Substitutions in a nanobody against bacterial ribonuclease H

The target is a bacterial ribonuclease H, an enzyme that cleaves the RNA strand of RNA–DNA hybrids. The nanobody sits on a mostly helical surface that mixes small and hydrophobic side chains with some charged ones. All structures here are computed rather than measured, as is every judgment that a substitution strengthens, weakens or preserves binding.

Target sequence: MKSVKLFSDGSCLGNPGAGGWAYILQYGDAIKKASGAEAMTTNNQMELTAAIMGLSALKQPCRVELFTDSEYVVKAISSWLAKWVATDFKGKKNADLWRRYLAAAAPHEIKASWVKGHAGHPQNEECDAMARAAAEAIKG

Starting nanobody: EVQLVESGGGLVQPGRSLTLSCAASGFDIRVAVMGWYRQAPGKQRELVAAIMGEEIAYADSVKGRFTISRDNAKNSIYLQMNSLRPEDTALYYCAAIILRIRDMYWGQGTQVTVSS

The two are predicted to dock like this:
Amino acid sequence: MKSVKLFSDGSCLGNPGAGGWAYILQYGDAIKKASGAEAMTTNNQMELTAAIMGLSALKQPCRVELFTDSEYVVKAISSWLAKWVATDFKGKKNADLWRRYLAAAAPHEIKASWVKGHAGHPQNEECDAMARAAAEAIKG
Amino acid sequence: EVQLVESGGGLVQPGRSLTLSCAASGFDIRVAVMGWYRQAPGKQRELVAAIMGEEIAYADSVKGRFTISRDNAKNSIYLQMNSLRPEDTALYYCAAIILRIRDMYWGQGTQVTVSS
């Protein structure tokens, strides 16, 4: 099983508002990057969408270390999701996105690691720039 | 065919222990959220405990008394119930949420009765 690093970030120019997501996948020297935008979204939705899109780009089961500055994403993946799924997300926001996350994550072994923004992860800083650029491009 | 078969229920005195088992077939429990739920007479079904990967969750009313565990080789989950109380009396269900297809499956239930 390949070990890969996934760096993800989301950006939203209002909350709600125009938003963008980005990821960088890294396996040794191999790098894949992507970004996208949503016209009306929230910061948490873009943070989660970035992780979903990165996981969906994997073509085989992997051991994935996910790096994000979203405490929402890290805490849910590490501590909250078992209960949220078991209670059918009663009273929880973003259930449909979390179900998409779970489907994308199912073949993989995921470890989520929180990173402090602007503090020593160039890949996460690059994801921030890509996500913000995507959000600015869609803003009308 | 997804099947979940619970066993281990029975009549026990307060303060005693009981272990429930759930054997799963038709899917690999490693790719599912597995859970124990219970329904007391006249009440809605409630979550007791759930396990997904390394993550475990418990209802507040059973924390410190109940333990969920998983045996991947037997494709089974268990519920160790210690310090049983009359309010734990219920029909206990094993359930699986298979993440890839987003479907939930239920066992038939096993009755636990805590009474003097």

Numbering runs sequentially along each chain and follows no antibody scheme. At the start, Val33 in the binder's CDR1 rests on target Val85. In CDR2, Met52, Glu55 and Ala57 cover the target from Ser78 to Lys83. In CDR3, Ile97, Leu99 and Arg102 meet target Val85, Leu102 and Arg99, respectively. From the framework, Tyr37 hydrogen-bonds to the backbone of target Ala86, and Leu47 lies against target Ala86 and Thr87. Each variant is made from and compared with the reference, the best design so far, which is initially this nanobody.

1. Met52Phe, in CDR2, is predicted to bind far worse. Methionine lies against target Leu81 and Ala82, whereas the phenylalanine variant cannot be placed reliably on the target. A rigid ring may not fit where a flexible chain does, though there are no dependable new contacts to confirm this.

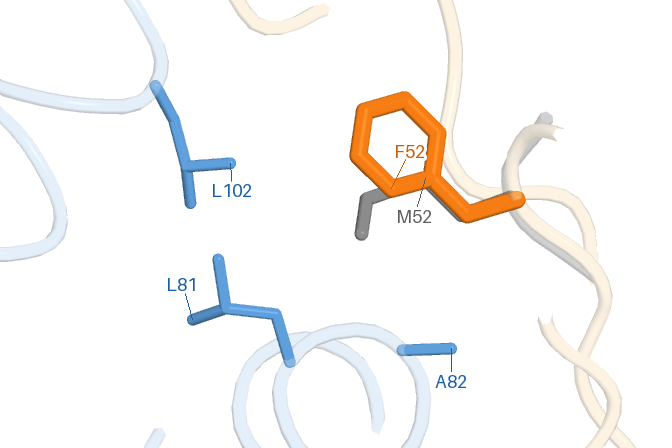
Met52Phe beside target Leu81, Ala82 and Leu102, with the old side chain in gray, the new one in orange and target residues in blue. Only one of the repeated predictions is pictured each time, with dashes for its possible hydrogen bonds; a bond that most other predictions lack is treated as absent in the text.

2. Ala57Glu, also in CDR2, ranks far lower. Alanine touches target Lys83, so a glutamate might seem well placed for a salt bridge, but no trustworthy complex emerges. The likely inference is that this spot has too little room for a longer, charged side chain. An opposite charge nearby does not guarantee a useful pairing.

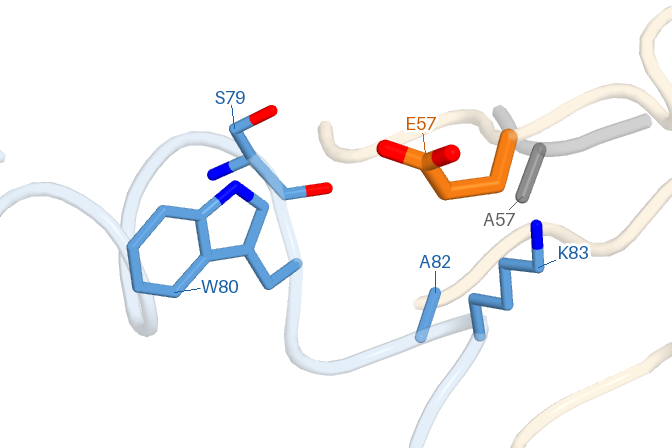
Ala57Glu with target Ser79, Trp80, Ala82 and Lys83.

3. Arg102Tyr, in CDR3, is predicted to bind better and becomes the reference. The binder's arginine lies against target Arg99, bringing like charges together. Tyrosine keeps that contact and also reaches target Val85. Its neutral ring probably relieves repulsion while offering a flat surface to the target's arginine and valine.

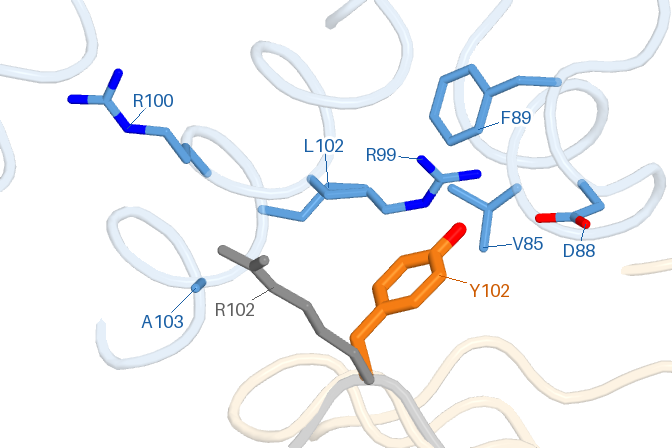
Binder Arg102Tyr among target Val85, Asp88, Phe89, Arg99 and Leu102.

4. Tyr58Phe, in CDR2, leaves predicted binding about the same and is not carried forward. Either ring only grazes target Lys83. The substitution removes just a hydroxyl, which apparently contributes little at this edge of the interface.

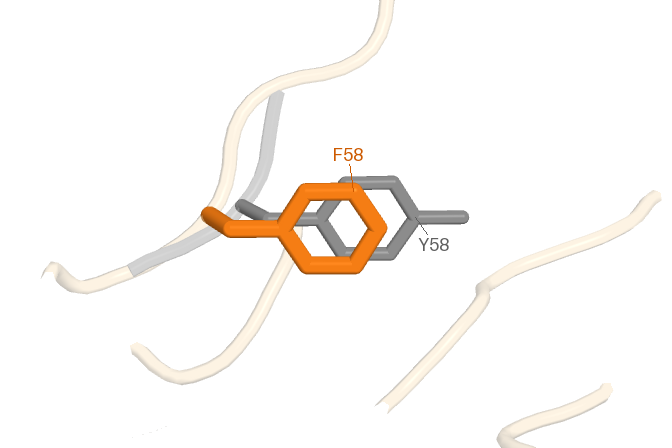
Tyr58Phe, with no target residue near enough to be drawn.

5. With Glu55Gln in CDR2, the variant outperforms the reference in silico and replaces it. Glutamate hydrogen-bonds to the backbone of target Trp80, Leu81 and Ala82. Glutamine keeps the bonds to Leu81 and Ala82, exchanges Trp80 for Ile77, and adds contact with target Ser78. A carboxylate only accepts hydrogen bonds, while an amide can also donate them, which may better match a stretch of backbone offering both NH and carbonyl groups.

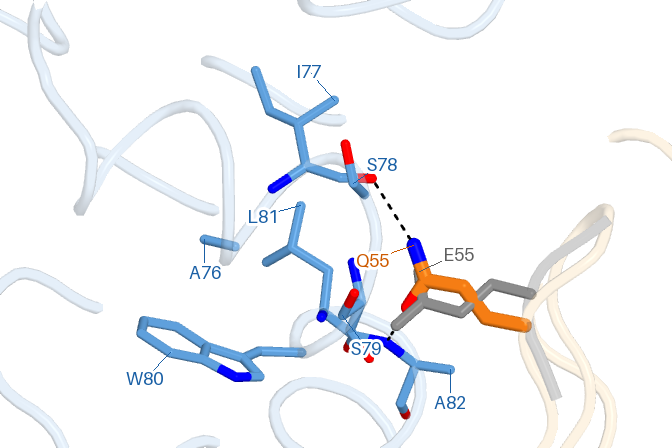
Glu55Gln against the target segment from Ala76 to Ala82.

6. Combining Met52Leu in CDR2 with Ile97Phe and Tyr102Trp in CDR3 gives a far poorer predicted binder. Leu52 retains target Ala82 but loses Leu81 and Leu102. Phe97 still meets target Val85, while Trp102 keeps target Arg99 and trades Val85 for Leu102. New contacts from binder Val33 to target Ala82, and from binder Gln55 to the backbone of target Trp80, do not compensate. The larger rings may crowd CDR3, but this variant alone cannot assign blame.

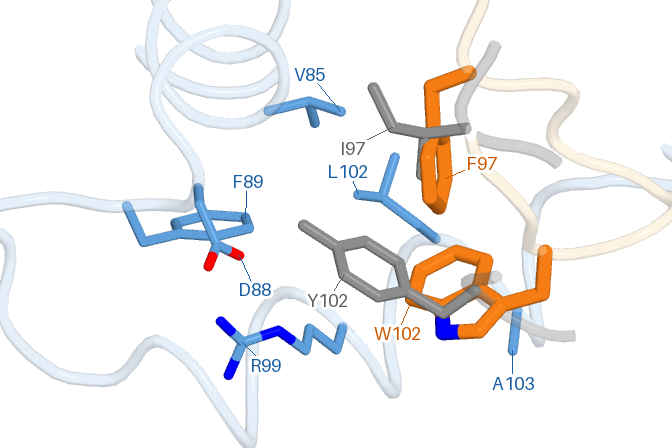
Tyr102Trp and Ile97Phe with target Val85, Phe89, Arg99 and Leu102.

7. Met52Leu alone ranks about level with the reference, so methionine stays. Leucine again touches target Ala82 without reaching Leu81 or Leu102, suggesting that those contacts are dispensable when the side chain remains aliphatic and similar in size. The result also points to the CDR3 substitutions, or their combination with leucine, as the trouble in variant 6.

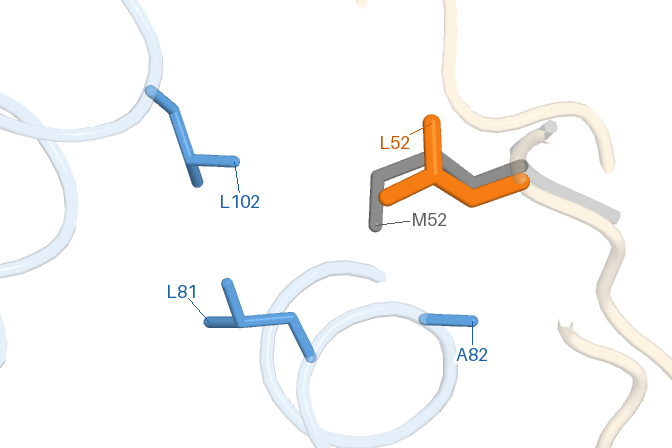
Met52Leu near target Leu81, Ala82 and Leu102.

8. Ala50Met, in CDR2, is predicted to bind far more weakly. Alanine scarcely reaches target Ala82 and Ala86. Methionine presses against target Val85 and Ala86, and binder Val31 gains contact with target Ala106. However, binder Tyr37 loses its backbone hydrogen bond to Ala86, while binder Leu47 and Ile97 lose their hold on target Thr87 and Val85, respectively. The added bulk seems to lever neighbouring residues off the target.

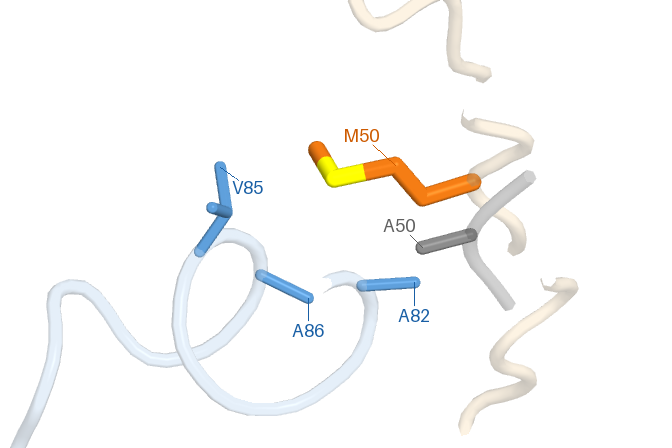
Ala50Met facing target Ala82, Val85 and Ala86.

9. Gln55Lys, in CDR2, underperforms in silico. Lysine keeps only the contact with target Ser78, giving up glutamine's hydrogen bonds to the backbone of target Ile77, Leu81 and Ala82. Unlike glutamate and glutamine, its charged tip cannot accept a hydrogen bond, which plausibly makes it a poor partner for backbone NH groups.

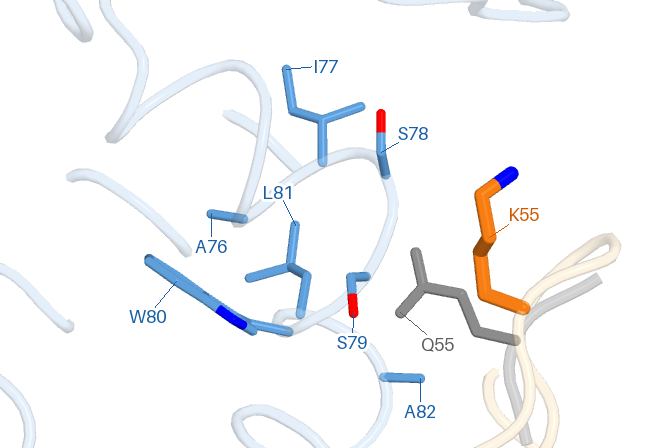
Gln55Lys alongside target residues Ala76 through Ala82.

10. Arg100Leu, in CDR3, is predicted to bind about as well as the reference, which keeps its arginine. Both side chains merely brush target Ala103 and Ala106. A more hydrophobic residue presumably gains little when so little of it is buried.

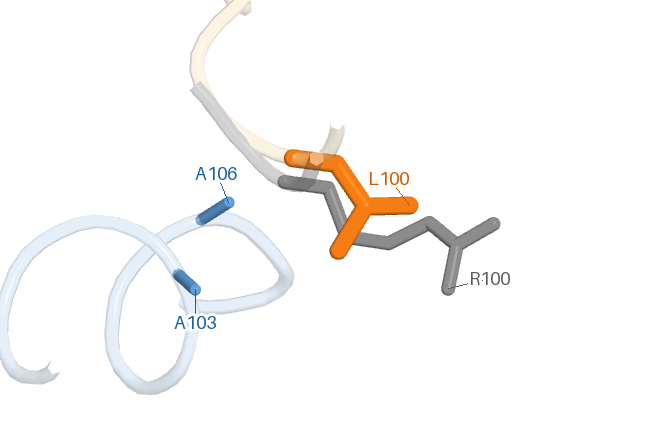
Binder Arg100Leu near target Ala103 and Ala106.

11. The CDR2 substitution Gln55Trp ranks far lower. Glutamine fits closely along the target backbone from Ile77 to Ala82, but with tryptophan the nanobody's placement becomes uncertain. The indole is bulky and has no oxygen to accept a hydrogen bond, so both size and chemistry may count against it.

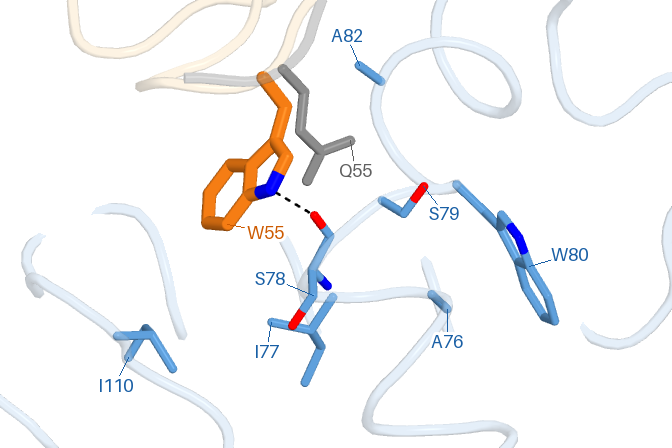
Gln55Trp with target Ala76 to Trp80, Ala82 and Ile110.

12. Ile97Pro, in CDR3, makes a far poorer predicted binder. Proline touches target Val85 just as isoleucine does, but binder Tyr102 loses its own contact with that valine. Proline restricts the backbone and removes an NH group, so it may reshape the loop and displace residues farther along it.

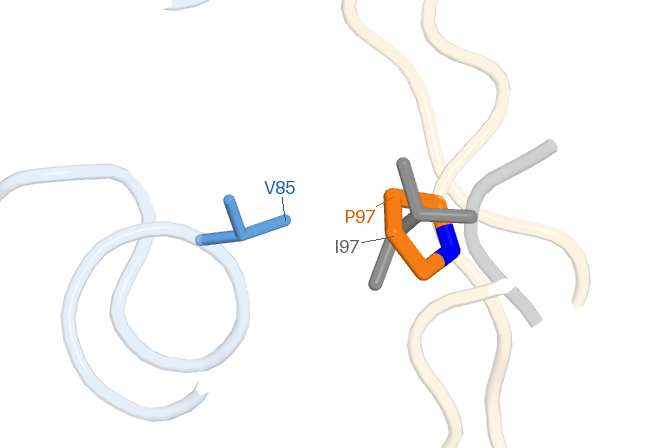
Ile97Pro next to target Val85.

13. Together, Val31Asn in CDR1, Met52Leu in CDR2 and Leu99Trp in CDR3 are predicted to bind much worse. Binder position 31 stays at the fringe of target Ala106, and Leu52 meets target Leu81 and Ala82. Trp99 keeps the contact with target Leu102, adds a hydrogen bond to its backbone and reaches Ala106. Meanwhile, binder Leu47 loses target Thr87 and binder Tyr102 loses target Val85. Since Met52Leu is tolerated alone, the other substitutions or the combination are suspect. The tryptophan may shift the interface, but its effect is not isolated.

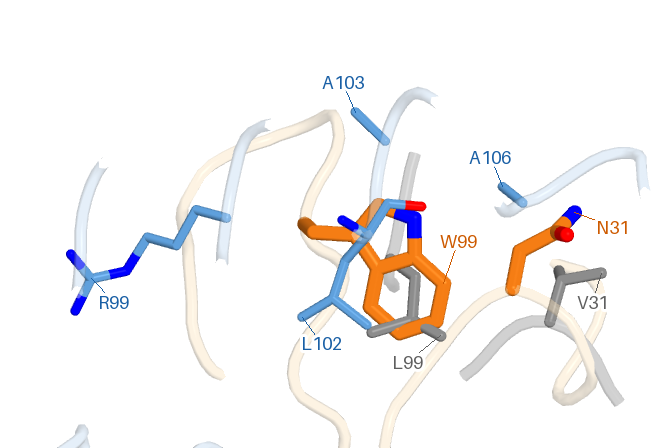
Leu99Trp and Val31Asn with target Arg99, Leu102, Ala103 and Ala106.

14. Val33Leu, in CDR1, is predicted to bind more tightly and is carried forward. Valine contacts only target Val85, whereas leucine spans Ala82, Val85 and Ala86, and binder Met52 now reaches Val85 as well. These target residues share one face of a helix, and the slightly longer side chain appears to fill the hydrophobic space above them without dislodging its neighbours.

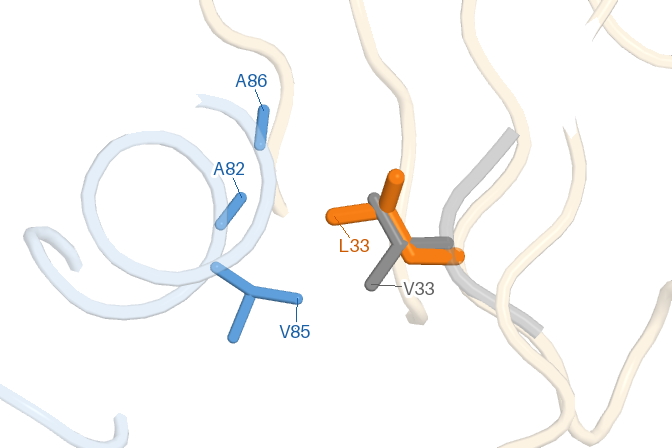
Val33Leu over target Ala82, Val85 and Ala86.

15. A variant carrying Val31Phe in CDR1 with Ile97Val and Met104Arg in CDR3 ranks higher and becomes the reference. Phe31, like valine, only skims target Ala106. Val97 sits against target Val85, which Ile97 hardly touches in the preceding reference. Where Met104 has no lasting contact, Arg104 forms a salt bridge with target Asp88 and hydrogen-bonds to the backbone of Val85 and Ala86. Binder Tyr102 gains a hydrogen bond to target Asp88 and contact with Phe89, and binder Arg100 settles on target Ala106, although binder Met52 loses target Leu102. The arginine's polar network is a plausible explanation, but the gain belongs to the substitutions as a group.

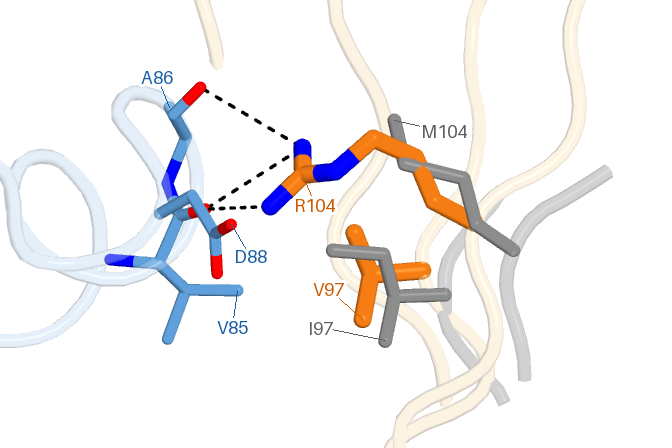
Met104Arg and Ile97Val with target Val85, Ala86 and Asp88.

16. Leu33Ile in CDR1, Met52Phe in CDR2 and Arg104Met in CDR3 jointly underperform in silico by a wide margin, leaving the reference unchanged. Ile33 keeps target Ala82 and Val85 but loses Ala86. Phe52 leaves target Leu81 and only grazes Ala82. Met104 gives up the salt bridge and backbone hydrogen bonds, while binder Tyr102 loses target Asp88 and Phe89, and binder Arg100 loses target Ala106. Met52Phe is already very damaging alone in variant 1, so this result cannot show what the other substitutions cost.

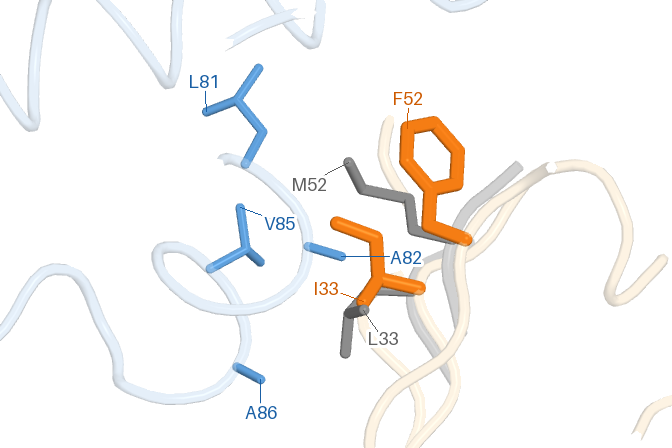
Leu33Ile and Met52Phe with target Leu81, Ala82, Val85 and Ala86.

The best design overall is variant 15, which carries Val31Phe, Val33Leu, Glu55Gln, Ile97Val, Arg102Tyr and Met104Arg. It is predicted to bind far better than the starting nanobody, and its interface is modelled with confidence.

Final nanobody: EVQLVESGGGLVQPGRSLTLSCAASGFDIRFALMGWYRQAPGKQRELVAAIMGEQIAYADSVKGRFTISRDNAKNSIYLQMNSLRPEDTALYYCAAVILRIYDRYWGQGTQVTVSS

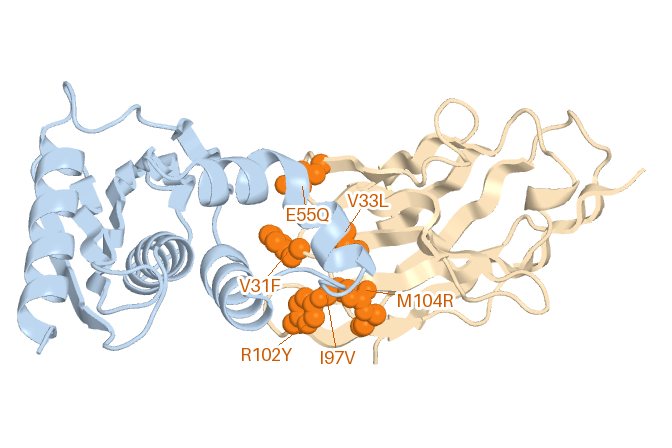
The whole final complex, with the target in pale blue, the binder in pale orange and the side chains that differ from the start as orange spheres.

The predictions favor a binder that covers the target's hydrophobic patch at Leu81, Ala82, Val85 and Ala86 with moderately sized aliphatic side chains: leucine at 33, methionine or leucine at 52, and valine or isoleucine at 97. Framework Tyr37 and Leu47 complete the contact around target Ala86, and binder Leu99 rests on target Leu102.

Around this patch, they favor closely matched polar groups. Glutamine at binder position 55 suits the target backbone between Ile77 and Ala82, probably because it both donates and accepts hydrogen bonds. Tyrosine at 102 lies among target Val85, Phe89, Arg99 and Leu102 and bonds to Asp88. Arginine at 104 pairs with that same aspartate and the nearby backbone, though its benefit is seen only alongside other substitutions. Binder positions 58 and 100 are indifferent to the replacements tried.

The predictions argue for keeping alanine at binder positions 50 and 57, and for avoiding phenylalanine at 52, lysine or tryptophan at 55, and proline at 97. Phenylalanine at 97 and tryptophan at 99 or 102 are doubtful, having appeared only in combinations that rank far lower. On this surface, added bulk seems to help only where it leaves the main surrounding contacts in place.